A nanobody against an OriC-binding nucleoid-associated protein

A lone tryptophan lies near the end of the target chain, followed by a histidine, a tyrosine and two valines. The target is an OriC-binding nucleoid-associated protein from Erwiniaceae, and the binder is a nanobody of 125 residues. All structures and outcomes here are computed by structure prediction, and real binding may differ.

Target sequence: MTVHDYLLKFRKVSSLDSLERLFDHLNYSLTDEQDIINMYRAADHRRAELVSGGRLFDLGQVPKSVWHYVV

Starting nanobody: DVQLVESGGGLVNPGGSLRLSCAASGRLSNIGVMGWFRQAPGKEREFVVAIFWYGGTVDAVSLEGRFTISRDNAKNTVYLQINSLRPEDTAVYYCASKSPRFVPSSNIEARFDYWGQGTLVTVSS

Modelled complex:
């Protein structure tokens, strides 16, 4: 699955708690390295959206200043 | 479970450069982000830069891009390149790591689980 595919899955939840539960499930169940990398990138992107009041950003368009809240 | 060992600190002249290293060992599956913090005399420890497992980086806005993080996954090591050193860069530099799972906190330092012992960088005044 692509980064965008995982982002759509994460966009079905609206809280950090719900997102981290879905993240934990995927992190436990995924075995393919590229799927894991894509999932991790999508999770960080969705975390950035949620800490920005739920604002949606296209991939690659999260402002640099937002990443400090995600790390 | 994770052990972090910094090296490369020392005395440098203003305008010089220095490269710090941080080697990780132990339970590497607990590492999602590695980064660098620093603590100057009489100040709180502050965030410098971090690198995500997949290669993305985040730096502190106030540091003007003079600090560059990189990683060597084969050696489980991250590096901090410090350029154009100034006397105010004098500090103990700490390597730190956190799991891939996000922990919400307004204090970025509190999100990191494992810490190295620190390496002293002194820039002559």

Residues are numbered sequentially along each chain, not by an antibody scheme. The nanobody meets a mostly helical surface, chiefly through its CDR2 and CDR3 loops. Every mutation is made in the binder, on the running best, which is initially the starting design.

The first design carries Arg111→Tyr in CDR3. Its predicted affinity seems far lower than that of the running best. The arginine hydrogen-bonds to the backbone of the target's His68 and Val71 and rests against Tyr69. With tyrosine there is no reliable placement of the binder, perhaps because a rigid ring with one hydroxyl cannot replace a flexible side chain with several donors.

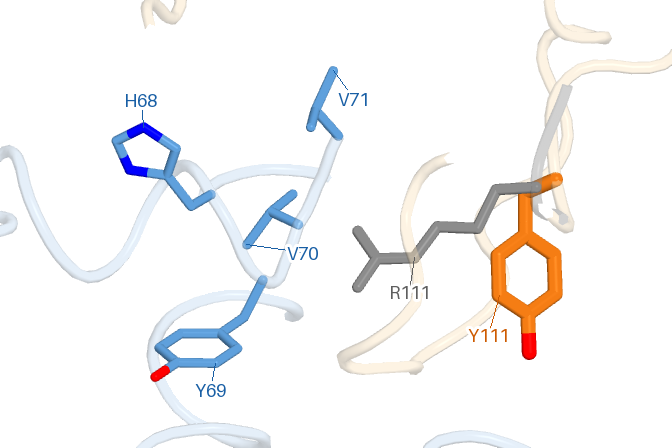
Arg111→Tyr laid onto the earlier pose near His68, Tyr69 and Val71, with the old side chain gray, the new one orange and target residues blue. Each close-up shows one of several predicted models, with close polar atoms joined by dashes; only those that persist from model to model count as bonds in the text.

Introducing Phe102→Tyr in CDR3 is predicted to raise binding. Both rings lie against the target's Leu16 and Arg47, and the backbone hydrogen bond to Glu20 persists. Tyrosine trades contact with Val70 for contact with Glu20, whose polarity may suit it, although the hydroxyl shows no hydrogen bond of its own. This design becomes the running best.

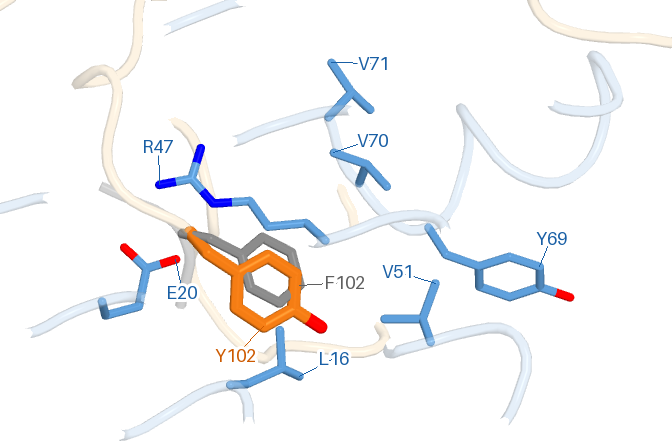
Phe102→Tyr among the target's Leu16, Glu20, Arg47 and Val70.

Introduced into the binder, Arg111→Trp gives a severely compromised predicted affinity. Where arginine bonds to the target backbone at His68 and Val71, tryptophan offers a bulky ring with a single donor, and the complex can no longer be modelled with confidence.

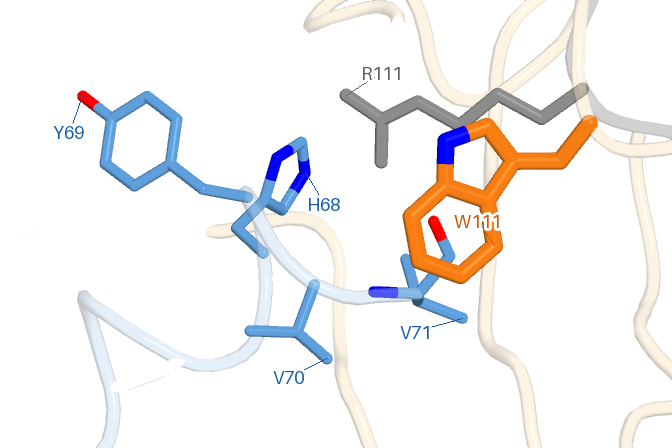
Arg111→Trp laid onto the earlier pose near the target's His68 and Val71.

With Arg111→Tyr present, now alongside Tyr102, the binder's hold is expected to loosen greatly. Again no dependable arrangement emerges, so the change at position 102 does not appear to make up for the arginine's bonds to the target's His68 and Val71.

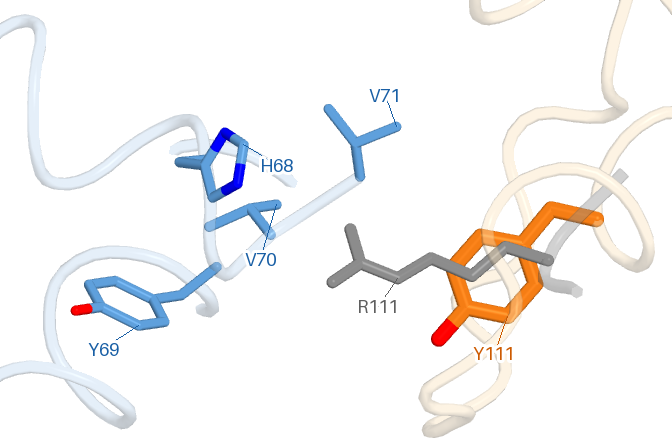
Arg111→Tyr beside the target's His68, Tyr69, Val70 and Val71.

The Phe52→Gln variant, altered in CDR2, has a computed affinity far below that of the running best. Phenylalanine lies against the target's Asp44 and Val71. Glutamine hydrogen-bonds to Asp44 but gives up Val71, while the binder's Trp53 and Tyr54 both lose the target's Tyr40. One polar bond seems a poor exchange for a ring that may also brace its neighbors.

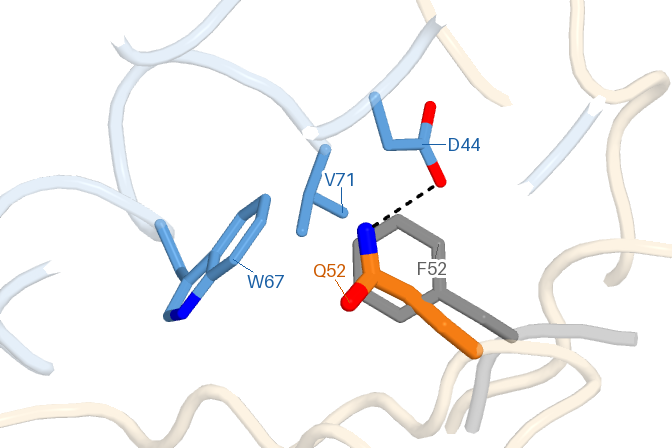
Phe52→Gln with the target's Asp44, Trp67 and Val71.

Introducing Arg111→Leu is expected to lower binding. Leucine only grazes the target's Val71, and its hydrocarbon side chain cannot donate the hydrogen bonds that arginine makes to the backbone there and at His68.

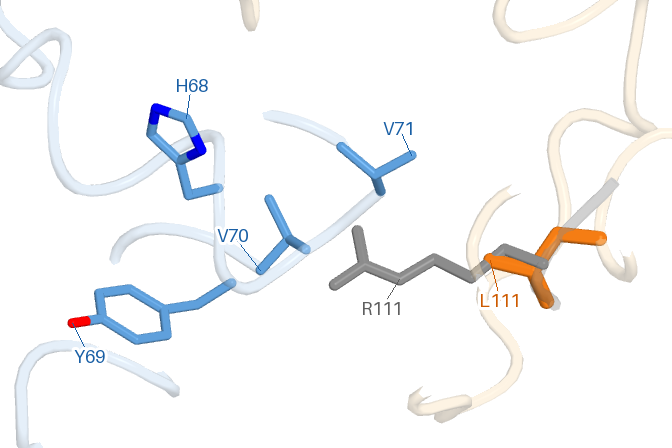
Arg111→Leu near the target's His68 and Val71.

Placed in CDR2, Tyr54→Pro leaves the predicted affinity badly compromised. Tyrosine spans the target's Tyr40, Arg41 and Asp44 and hydrogen-bonds to the aspartate, whereas proline reaches only Arg41. The binder's Arg111 also loses its bond to the target's His68. The small ring, which constrains the backbone as well, probably both uncovers the helix and shifts the binder.

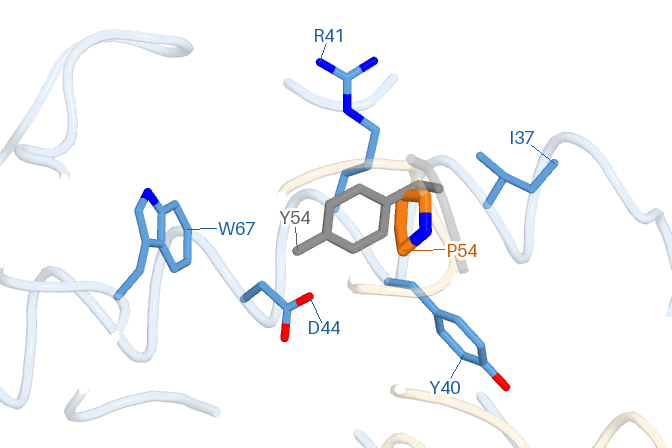
Tyr54→Pro facing the target's Tyr40, Arg41 and Asp44.

Provided Arg111→Phe is present, the modelled hold weakens sharply. Phenylalanine has no side-chain donor for the target backbone at His68 and Val71, and, as with tyrosine and tryptophan, the binder's position becomes uncertain.

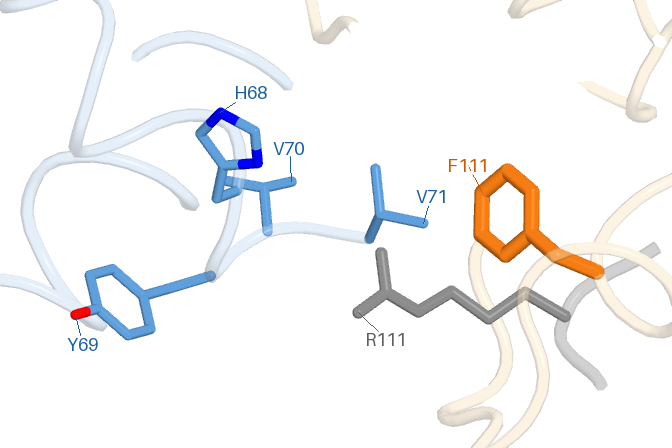
Arg111→Phe beside the target's His68, Tyr69 and Val71.

The Asp113→Arg variant, altered in CDR3, appears to have a higher predicted affinity than the running best. Neither residue makes lasting contact with the target, so contacts do not explain the gain. The charge reversal might act on loop shape or through longer-range electrostatics. The mutation is carried forward.

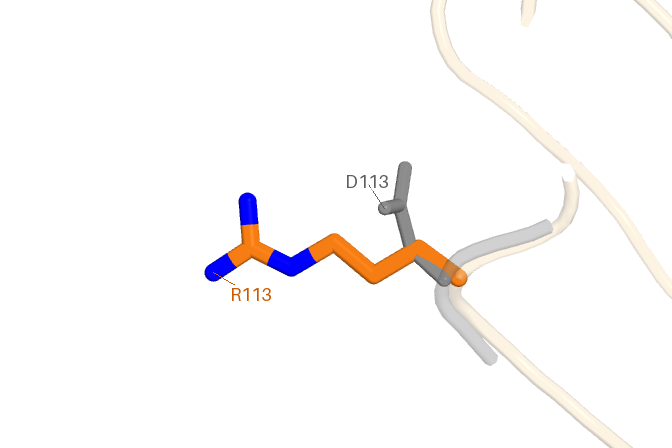
Asp113→Arg, with no target residue close enough to be drawn.

Introducing Asp59→Phe in CDR2 is predicted to strengthen binding. In the starting design the aspartate forms a salt bridge with the target's Lys64, but in the running best it retains only a backbone hydrogen bond to His68. Phenylalanine keeps that bond and adds no contact, leaving the cause of the improvement unclear. It joins the running best.

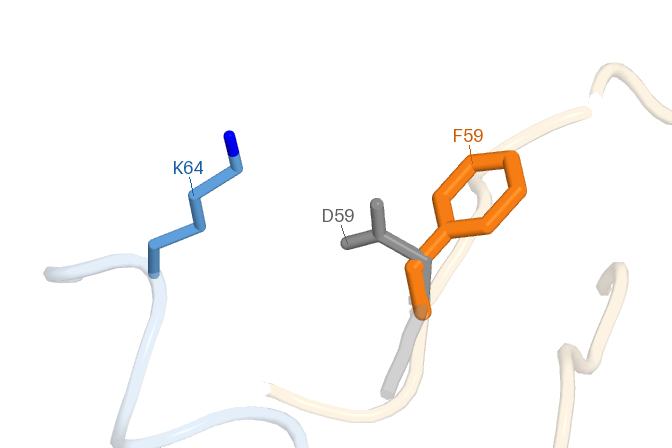
Asp59→Phe near the target's Lys64.

Introduced into the binder, Tyr54→Trp gives an improved computed affinity. Tryptophan preserves the contacts with the target's Tyr40, Arg41 and Asp44, including the hydrogen bond to Asp44, and extends to Trp67. The binder's Phe52 gains the target's Trp67 and Val70, though its Trp53 leaves Glu33 and Ile37. The larger ring plausibly helps by bridging two helices while still offering a donor, and it is kept.

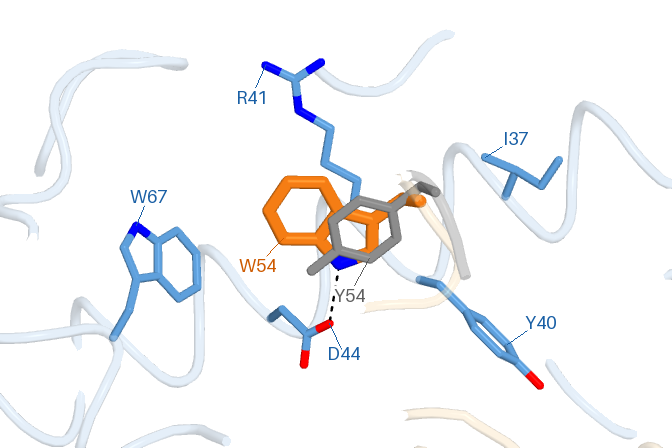
Tyr54→Trp among the target's Tyr40, Arg41, Asp44 and Trp67.

With Arg111→Met in place, the binder's hold is expected to loosen. Methionine is long and flexible like arginine, but it lacks the charge and donors and makes no persistent contact with the target. New contacts between the binder's Tyr102 and the target's Tyr69 apparently do not repay the lost bonds to His68 and Val71.

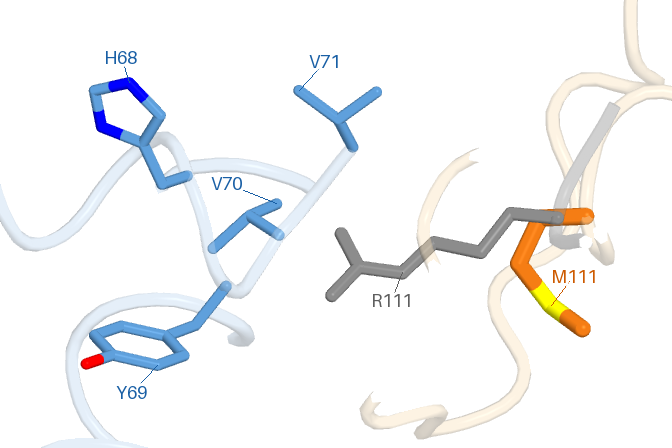
Arg111→Met near the target's His68, Tyr69 and Val71.

The reversion Tyr102→Phe seemingly has about the same predicted affinity as the running best. Phenylalanine keeps the contacts with the target's Leu16, Arg47 and Val51 and the backbone bond to Glu20, and also lies against Glu20 and Val70. The earlier advantage of the hydroxyl therefore seems to depend on the rest of the design. Tyr102 stays.

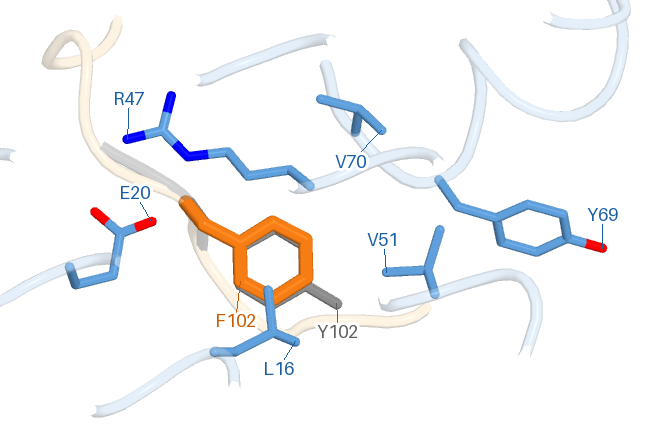
Tyr102→Phe among the target's Leu16, Glu20, Arg47, Val51 and Val70.

Introducing Val58→Leu in CDR2 should leave predicted binding roughly intact. Both side chains rest on the target's Trp67 and His68. Leucine also reaches Val71, as the binder's Ala50 and Phe112 now do, but its neighbor Phe59 loses the backbone bond to His68. Gains and loss may cancel, and Val58 is retained.

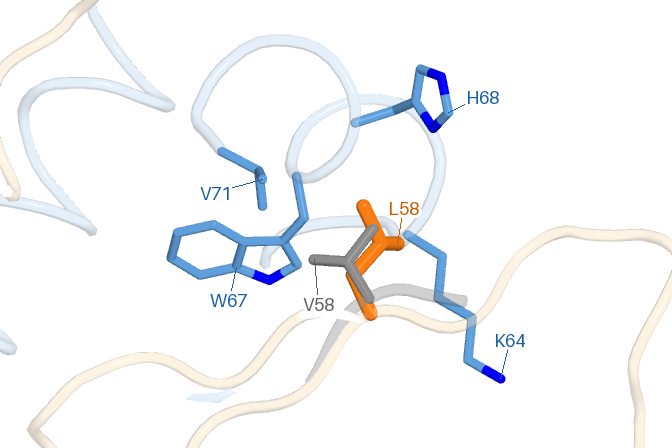
Val58→Leu with the target's Trp67, His68 and Val71.

Introduced into the binder, Phe52→Val greatly reduces the modelled affinity. Valine still touches the target's Asp44, Trp67 and Val70 but falls short of Val71. The binder's Trp53 loses the target's Tyr40, while Trp54 loses Trp67 and now bonds to Asp44 through backbone instead of side chain. Taken with the glutamine result, this suggests that the ring's size and shape matter, and that nonpolar character alone is insufficient.

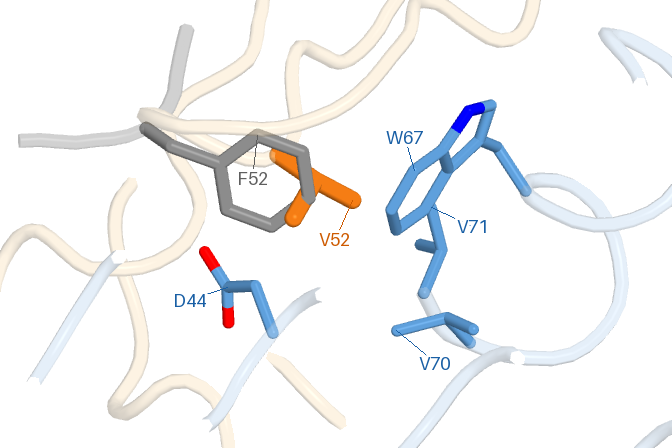
Phe52→Val with the target's Asp44, Trp67, Val70 and Val71.

Provided Pro100→Ile is present in CDR3, the predicted hold slackens. Both residues lie against the target's Phe23 and Tyr40 and make a backbone hydrogen bond to Arg47, so contacts do not account for the loss. Proline may help by holding the loop in a suitable shape.

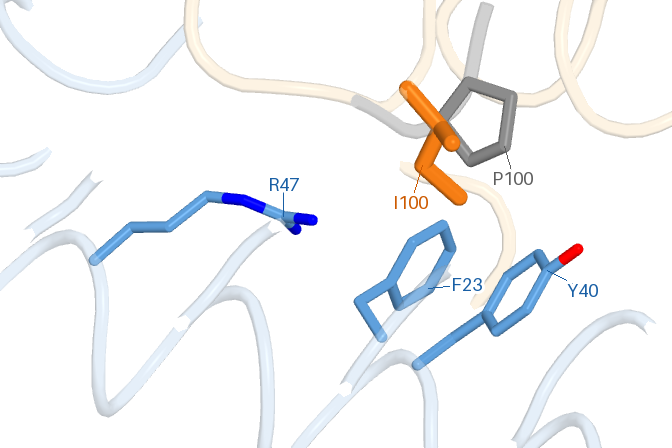
Pro100→Ile near the target's Phe23, Tyr40 and Arg47.

The best design overall carries Tyr54→Trp + Asp59→Phe + Phe102→Tyr + Asp113→Arg. It is predicted to bind far better than the starting nanobody, and its interface is modelled with confidence.

Final nanobody: DVQLVESGGGLVNPGGSLRLSCAASGRLSNIGVMGWFRQAPGKEREFVVAIFWWGGTVFAVSLEGRFTISRDNAKNTVYLQINSLRPEDTAVYYCASKSPRYVPSSNIEARFRYWGQGTLVTVSS

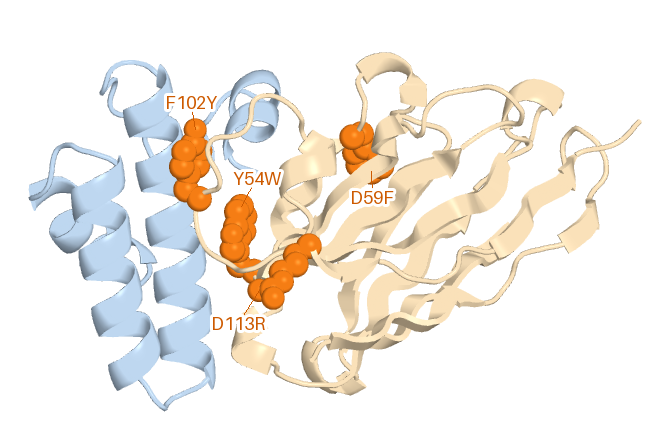
The whole final complex, with the target pale blue, the binder pale orange and the side chains that differ from the start as orange spheres.

The predictions favor a binder that offers hydrogen bonds to the target backbone at His68 and Val71. Arginine at binder position 111 does this, and every replacement fares worse, the aromatic ones most of all. Across the target's Tyr40, Asp44, Trp67 and terminal valines, the preference is for large rings: phenylalanine at binder position 52, and at 54 a tryptophan that can also bond to Asp44. Toward the target's Leu16, Phe23 and Arg47, the favored binder presents proline at 100 and tyrosine or phenylalanine at 102, while its Arg101, never varied, pairs with the target's Asp24.

Binder position 58 accepts valine or leucine, and Phe59 and Arg113 are favored for reasons the contacts leave open. The predictions argue against giving up the arginine at 111, shrinking the rings at 52 and 54, or exchanging the proline at 100 for isoleucine, even though its contacts survive.